Mutations in a minibinder against a Parabacteroides protein

The target was a bacterial Pleckstrin homology domain-containing protein from Parabacteroides.

Target sequence: MGNQCFFNRITLEVYFVLQAPMSLKLGDDKLTICKLAGIKEIPFSAIEKIEPYKDYHSDIRLMGNGGFLGYTGLFRNKELGKYTAFVGNYSQAFYIRTKSGKIYVTSSEQREEIIRQIQLKL

Starting binder sequence: MKFEDIKFDPDDGTAEVPVYEFDSEDDLFDFGEELVDYLEENYPGVLFDMDYEAVKSEKDPSKLLLFLRITKKQ

Backbone model:
């Protein structure tokens, strides 16, 4: 089955873009965020830092879908700054800072194991 | 910059940003970061609520069309 994600055809030649993460897949050289409307791939080689994310209670949504499941879009935290979110459950969230300075926040029930595995390869 | 084309409705404070094509959701969110920087620079102290829909292009299924709505918060 590989790292495939589902993308459903949506009526009237318009696709609903569902930004909530459906699953995370940990590959040999990349982390894949599988969303209903596609995938996001983050190569380990692009990662500078990965840590649990806990200070999300005061985050501000800057741009996102109205009314969809989970938390997707562009957010801001006072200390972390602007970040792109693909979060199902913030209590299980972690952030990734890339070498280019881009910040992603996602979540997983296997957060600690994912962080550990990725950190071993950094 | 194309952000100067944004016109807010004087009655409800809403603007529709012109439709753009993007290669990926990453590019869509990069555009969003630039837009936020523009709004903060040009409308200091004004809060915005921004909603978007991204749909797959019929002409080129590898691209996304962005429909973005911005509302000034009074």
């Amino acid at each position: 089955m590989g790292n495939q994600c589902f993308f459903n055809r949506i009526t009237l030649e318009v696709y609903f873009v569902l930004q909530a993460p459906m699953s995370l897949k940990l590959g040999d050289d990349k982390l894949t965020i599988c969303k209903l409307a596609g995938i996001k791939e983050i190569p380990f080689s692009a990662i500078e830092k990965i840590e649990p994310y806990k200070d999300y209670h005061s985050d501000i949504r800057l741009m996102g879908n109205g009314g969809f499941l989970g938390y997707t879009g562009l957010f801001r935290n006072k200390e972390l700054g602007k970040y792109t979110a693909f979060v199902g459950n913030y209590s299980q969230a972690f952030y990734i800072r890339t070498k280019s300075g881009k910040i992603y926040v996602t979540s997983s029930e296997q957060r600690e194991e994912i962080i550990r595995q990725i950190q071993l390869k950094l | 910059m194309k952000f100067e084309d944004i016109k807010f409705d004087p009655d409800d404070g809403t603007a529709e940003v012109p439709v753009y094509e993007f290669d990926s959701e990453d590019d869509l969110f990069d555009f969003g970061e630039e837009l936020v920087d523009y709004l903060e620079e040009n409308y200091p102290g004004v809060l915005f609520d921004m909603d978007y829909e991204a749909v797959k292009s019929e002409k080129d299924p590898s691209k996304l069309l962005l429909f973005l709505r911005i509302t000034k918060k009074q």

All structures and changes in binding described here were computational predictions, and none was measured experimentally.

Trial 1. The binder mutations V36Y, in helix 1, and K56I, in strand 4, ranked lower than the starting design. One enlarged a hydrophobic side chain and the other removed a positive charge. Neither design was placed reliably on the target, so no contact could account for the difference.

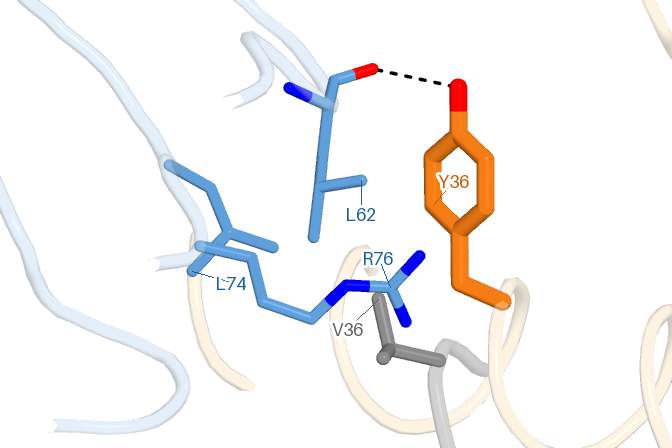
V36Y near target L62, L74 and R76, with the old side chain in gray, the new one in orange and target residues in blue. Throughout, dashed lines are the polar contacts of just the one model drawn; the description keeps to bonds found in a majority of the models.

Trial 2. K56Q, with E58Q in the following loop, was predicted to impair binding. Replacing two opposite charges with neutral amides left the binding mode unresolved.

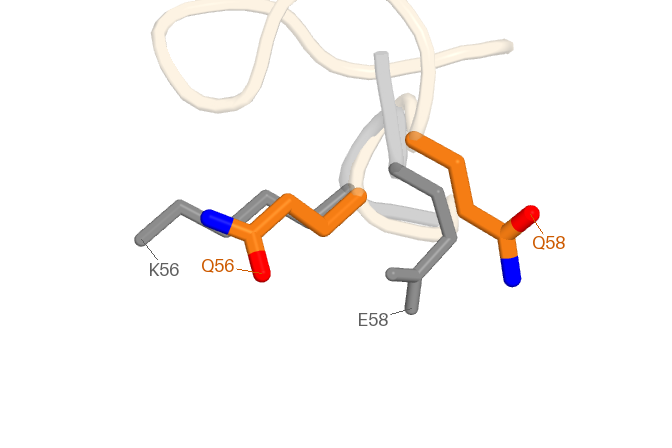
K56Q and E58Q, with the old binder overlaid on the new pose and no target residue nearby.

Trial 3. E25D in helix 1 and E58D gave a predicted loss. Both kept the negative charge on a shorter side chain, and the binder's placement remained uncertain.

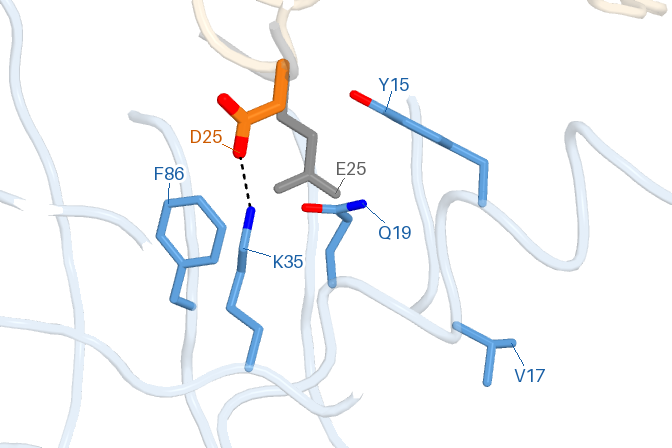
E25D with target Y15, V17, Q19, K35 and F86.

Trial 4. With G32A in helix 1 and A54V in strand 4, the binder was predicted to bind worse. Alanine generally suits helices and valine suits strands, but no dependable complex emerged.

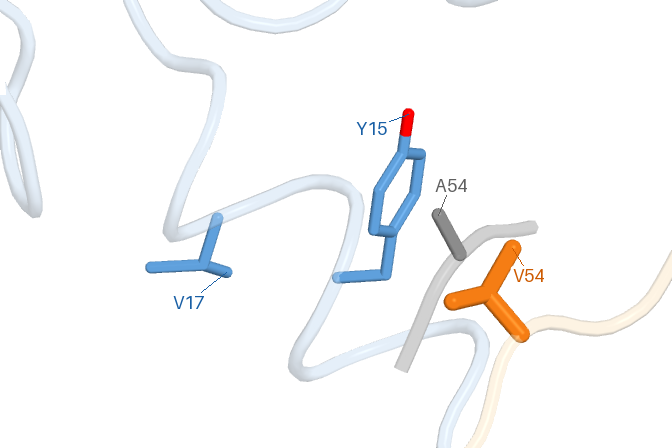
A54V beside target Y15 and V17.

Trial 5. F29L alone ranked lower. It exchanged an aromatic ring in helix 1 for a smaller aliphatic group, again without a trustworthy interface to interpret.

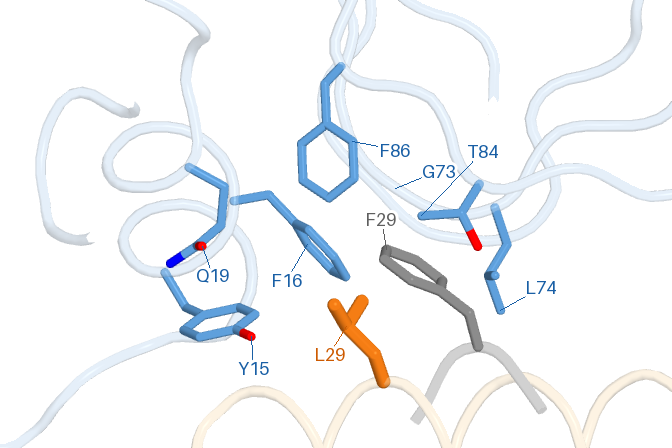
F29L among target residues including Y15, F16, L74 and F86.

Trial 6. D30E and E58T were predicted to impair binding. Lengthening an acid in helix 1 and removing one from the loop did not settle the binder's position. The starting sequence remained the working design.

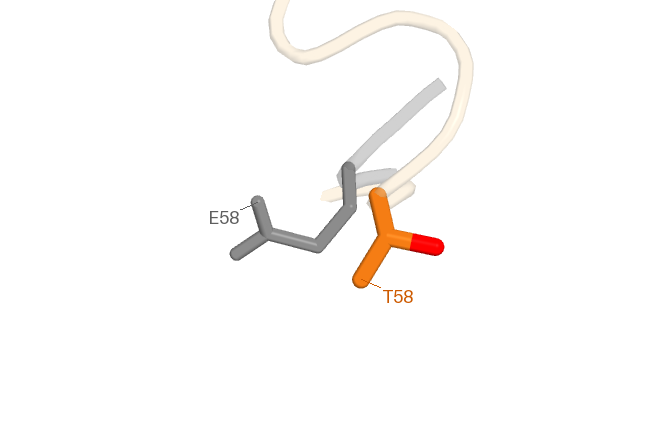
E58T, with the old binder overlaid on the new pose and no target residue within range.

Trial 7. D12A, in a loop, together with F29L produced a large predicted gain and became the working design. The binder now had a defined placement, with L29 resting against target F86, although A12 made no consistent target contact. Because F29L alone had ranked lower, the gain depended on D12A. The contacts did not explain this, and an indirect effect on the binder's loop or fold was one possibility.

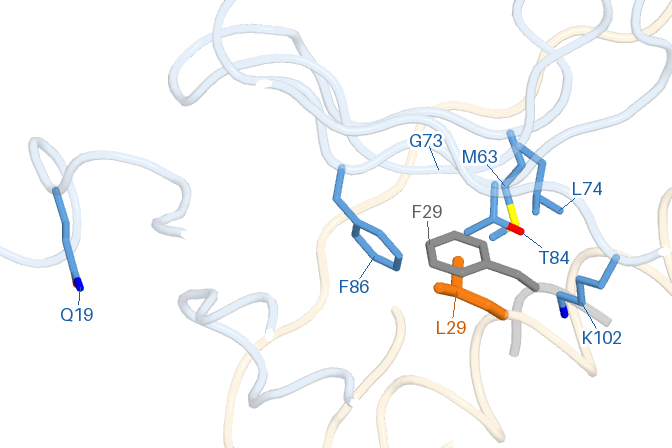
F29L with target residues including M63, L74, T84 and F86.

Trial 8. D51Y, in strand 4, left the ranking essentially unchanged and was not kept. D51 had hydrogen-bonded to the backbone of target G66, whereas Y51 lay against target R61 and hydrogen-bonded to it. The new interactions may simply have offset the lost one.

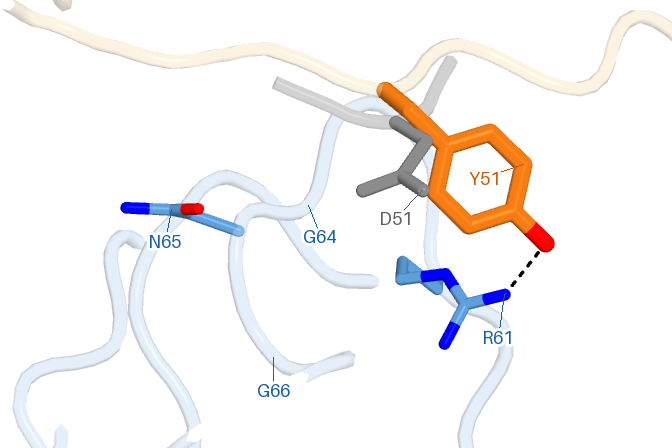
D51Y with target R61, G64, N65 and G66.

Trial 9. D51V was predicted to improve binding and was carried forward. Valine gave up the hydrogen bond to target G66 and only grazed target R61, G64 and G66, so direct contacts offered little explanation. Its β-branched side chain may have steadied strand 4, where the flanking M50 and Y52 paired with the target backbone.

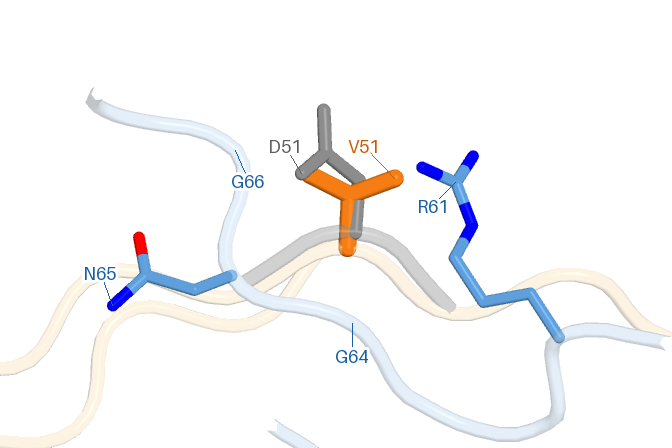
D51V with target R61, G64, N65 and G66.

Trial 10. E33Y in helix 1 and M50R in strand 4 ranked far lower. E33 had formed a salt bridge with target K102 and leaned on L74. M50 had made backbone hydrogen bonds with target L62 and G64 while packing against L62 and M63. The variant could not be placed reliably. Losing the salt bridge, putting a charge against hydrophobic residues, or both could have been responsible.

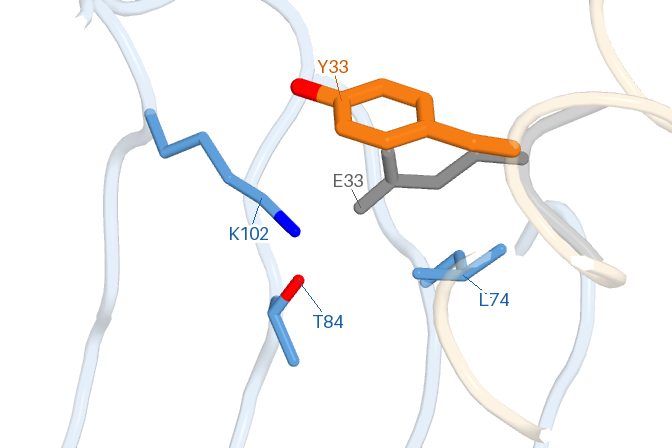
E33Y, superimposed on the earlier design's pose, with target L74, T84 and K102.

Trial 11. The reversions L29F and V51D ranked about level with the working design, which was retained. Where L29 had contacted target F86, the larger F29 also reached M63, G73, L74 and T84. D51 replaced valine's glancing contacts with a salt bridge to target R61. Elsewhere, binder Y52 gained packing against target T72 and G73 but lost its backbone hydrogen bond to G66. Binder E25 lost its contact with target A37, and binder E40 its salt bridge to target K82, so gains and losses may have balanced. This variant differed from the start only by D12A, showing that the loop mutation was sufficient for a large predicted gain.

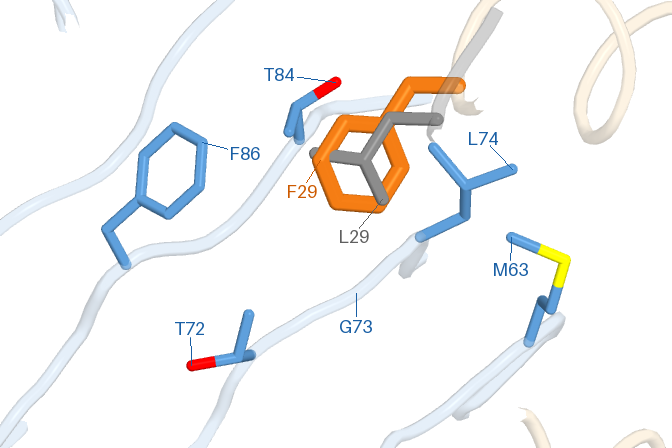
L29F with target M63, T72, G73, L74, T84 and F86.

Trial 12. E40T in helix 1 and L64K in strand 5 were predicted to bind far worse. E40 had formed salt bridges with target R76 and K82, which a short, neutral threonine could not reproduce. L64 had no persistent target contact, but lysine there might have disturbed the binder's own packing. The variant lacked a defined binding mode, and the two effects could not be separated.

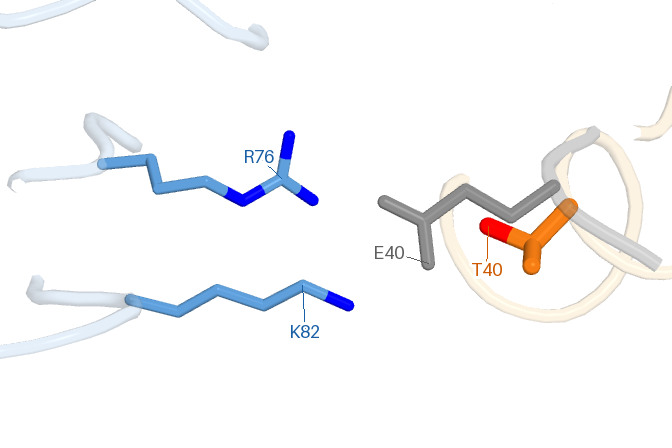
E40T, superimposed on the earlier design's pose, with target R76 and K82.

Trial 13. E25Y and G32M, both in helix 1, caused a large predicted loss. E25 had paired with target K35 and packed against A37, while G32 had just brushed target M63 and L74. Tyrosine removed the complementary charge, and methionine may have been too bulky for the space over glycine. Either could explain why the binder's placement became uncertain.

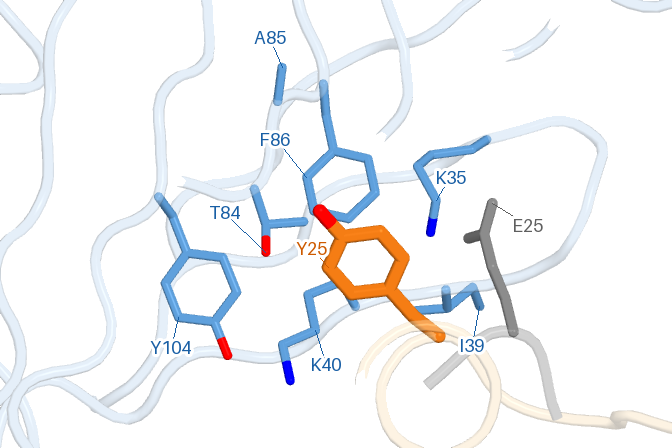
E25Y, superimposed on the earlier design's pose, with target residues including K35, K40 and F86.

Trial 14. The adjacent strand 4 mutations D49E and M50E ranked far lower, and no reliable complex was obtained. D49 had formed a salt bridge with target R61, and glutamate kept that charge while altering its reach. M50E put a carboxylate where methionine had covered target L62 and M63. Together with trial 10, this suggested that position 50 tolerated charge poorly, although neither substitution was tested alone.

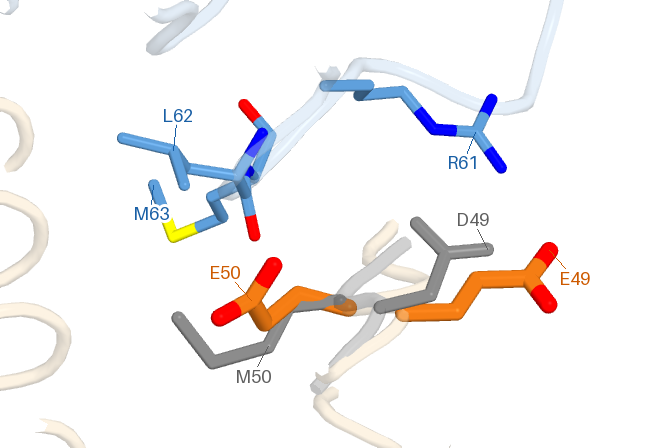
M50E and D49E, superimposed on the earlier design's pose, with target R61, L62 and M63.

Trial 15. The loop mutations L47E and K73R were predicted to improve binding, and both entered the working design. Neither original residue had engaged the target consistently. E47 now formed a salt bridge with target R76, and R73 hydrogen-bonded to the backbone of target R61. Binder E40 lost its own bridge to R76 but kept the one to target K82. An added acid beside this basic patch and arginine's longer reach were both plausible contributors.

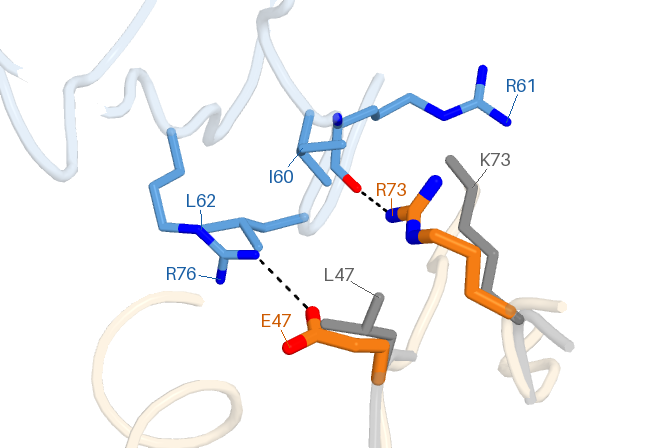
K73R and L47E, with the old binder overlaid on the new pose, near target I60, R61, L62 and R76.

Trial 16. A large predicted loss followed V36Q in helix 1 and Y52F in strand 4. V36 had packed against target L62, a hydrophobic contact probably less suited to polar glutamine. Y52 had lain along target M63, G64 and N65, with backbone hydrogen bonds to G64 and G66. Phenylalanine could in principle keep those bonds, but a role for the missing hydroxyl was not excluded. The variant's position was too uncertain to show which contacts survived.

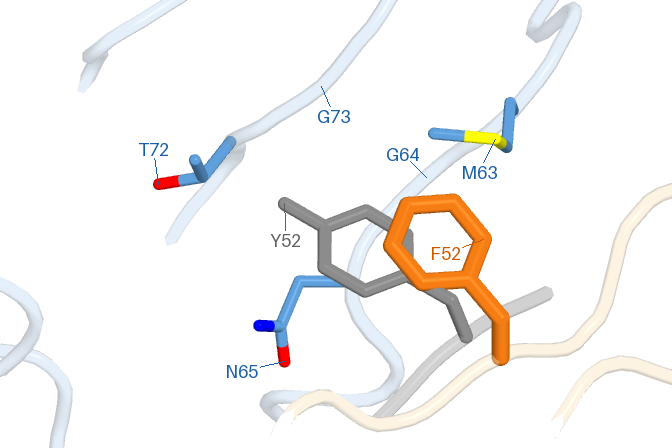
Y52F, superimposed on the earlier design's pose, with target M63, G64, N65, T72 and G73.

Trial 17. E33L in helix 1 and L68V in strand 5 were predicted to impair binding severely, leaving no dependable placement. Leucine might have preserved the packing of E33 against target L74, but not its salt bridge to K102. L68 had contacted target M63, which the shorter valine may have failed to reach. Both variants that replaced E33 fared poorly, though each carried a second mutation.

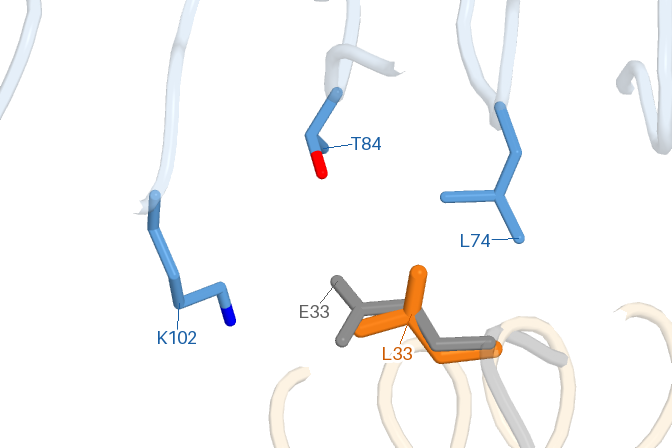
E33L, superimposed on the earlier design's pose, with target L74, T84 and K102.

The best design came from trial 15 and carried D12A, F29L, L47E, D51V and K73R. It ranked far higher than the start, and its interface was predicted with confidence.

Final binder sequence: MKFEDIKFDPDAGTAEVPVYEFDSEDDLLDFGEELVDYLEENYPGVEFDMVYEAVKSEKDPSKLLLFLRITKRQ

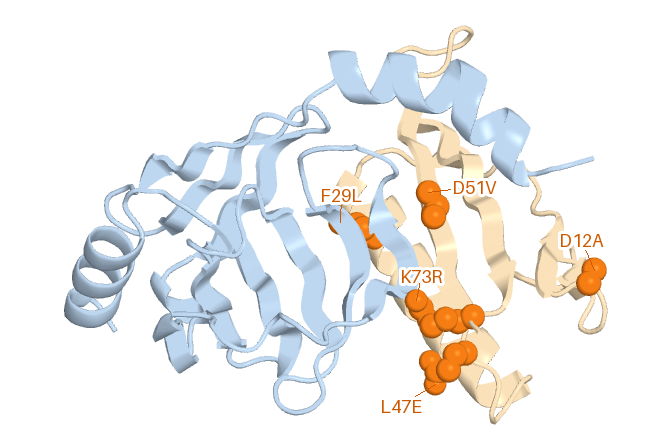
The final complex, with the target in pale blue, the binder in pale orange and side chains that differ from the start as orange spheres.

Overall, the predictions favored a binder that paired a strand with the target backbone at L62, G64 and G66 and covered the neighboring hydrophobic surface. Binder M50 and Y52 supplied the pairing along with side-chain packing. Nonpolar V36 and L68 met target L62 and M63, respectively, and either leucine or phenylalanine at binder position 29 met target F86.

Around this center, the favored design set acids against the target's basic residues: binder E25 with K35, D26 with K40, D30 and E33 with K102, D37 and E40 with K82, E47 with R76, and D49 with R61. Binder R73 added a hydrogen bond to the target backbone. The predictions also favored alanine at position 12 and, alongside L29, valine at position 51, despite little or no target contact.

The changes to avoid, all inferred from paired mutations, were adding charge at binder position 50 or 64, removing the acid at 25, 33 or 40, adding bulk at 32 or polarity at 36, and trimming Y52 or L68.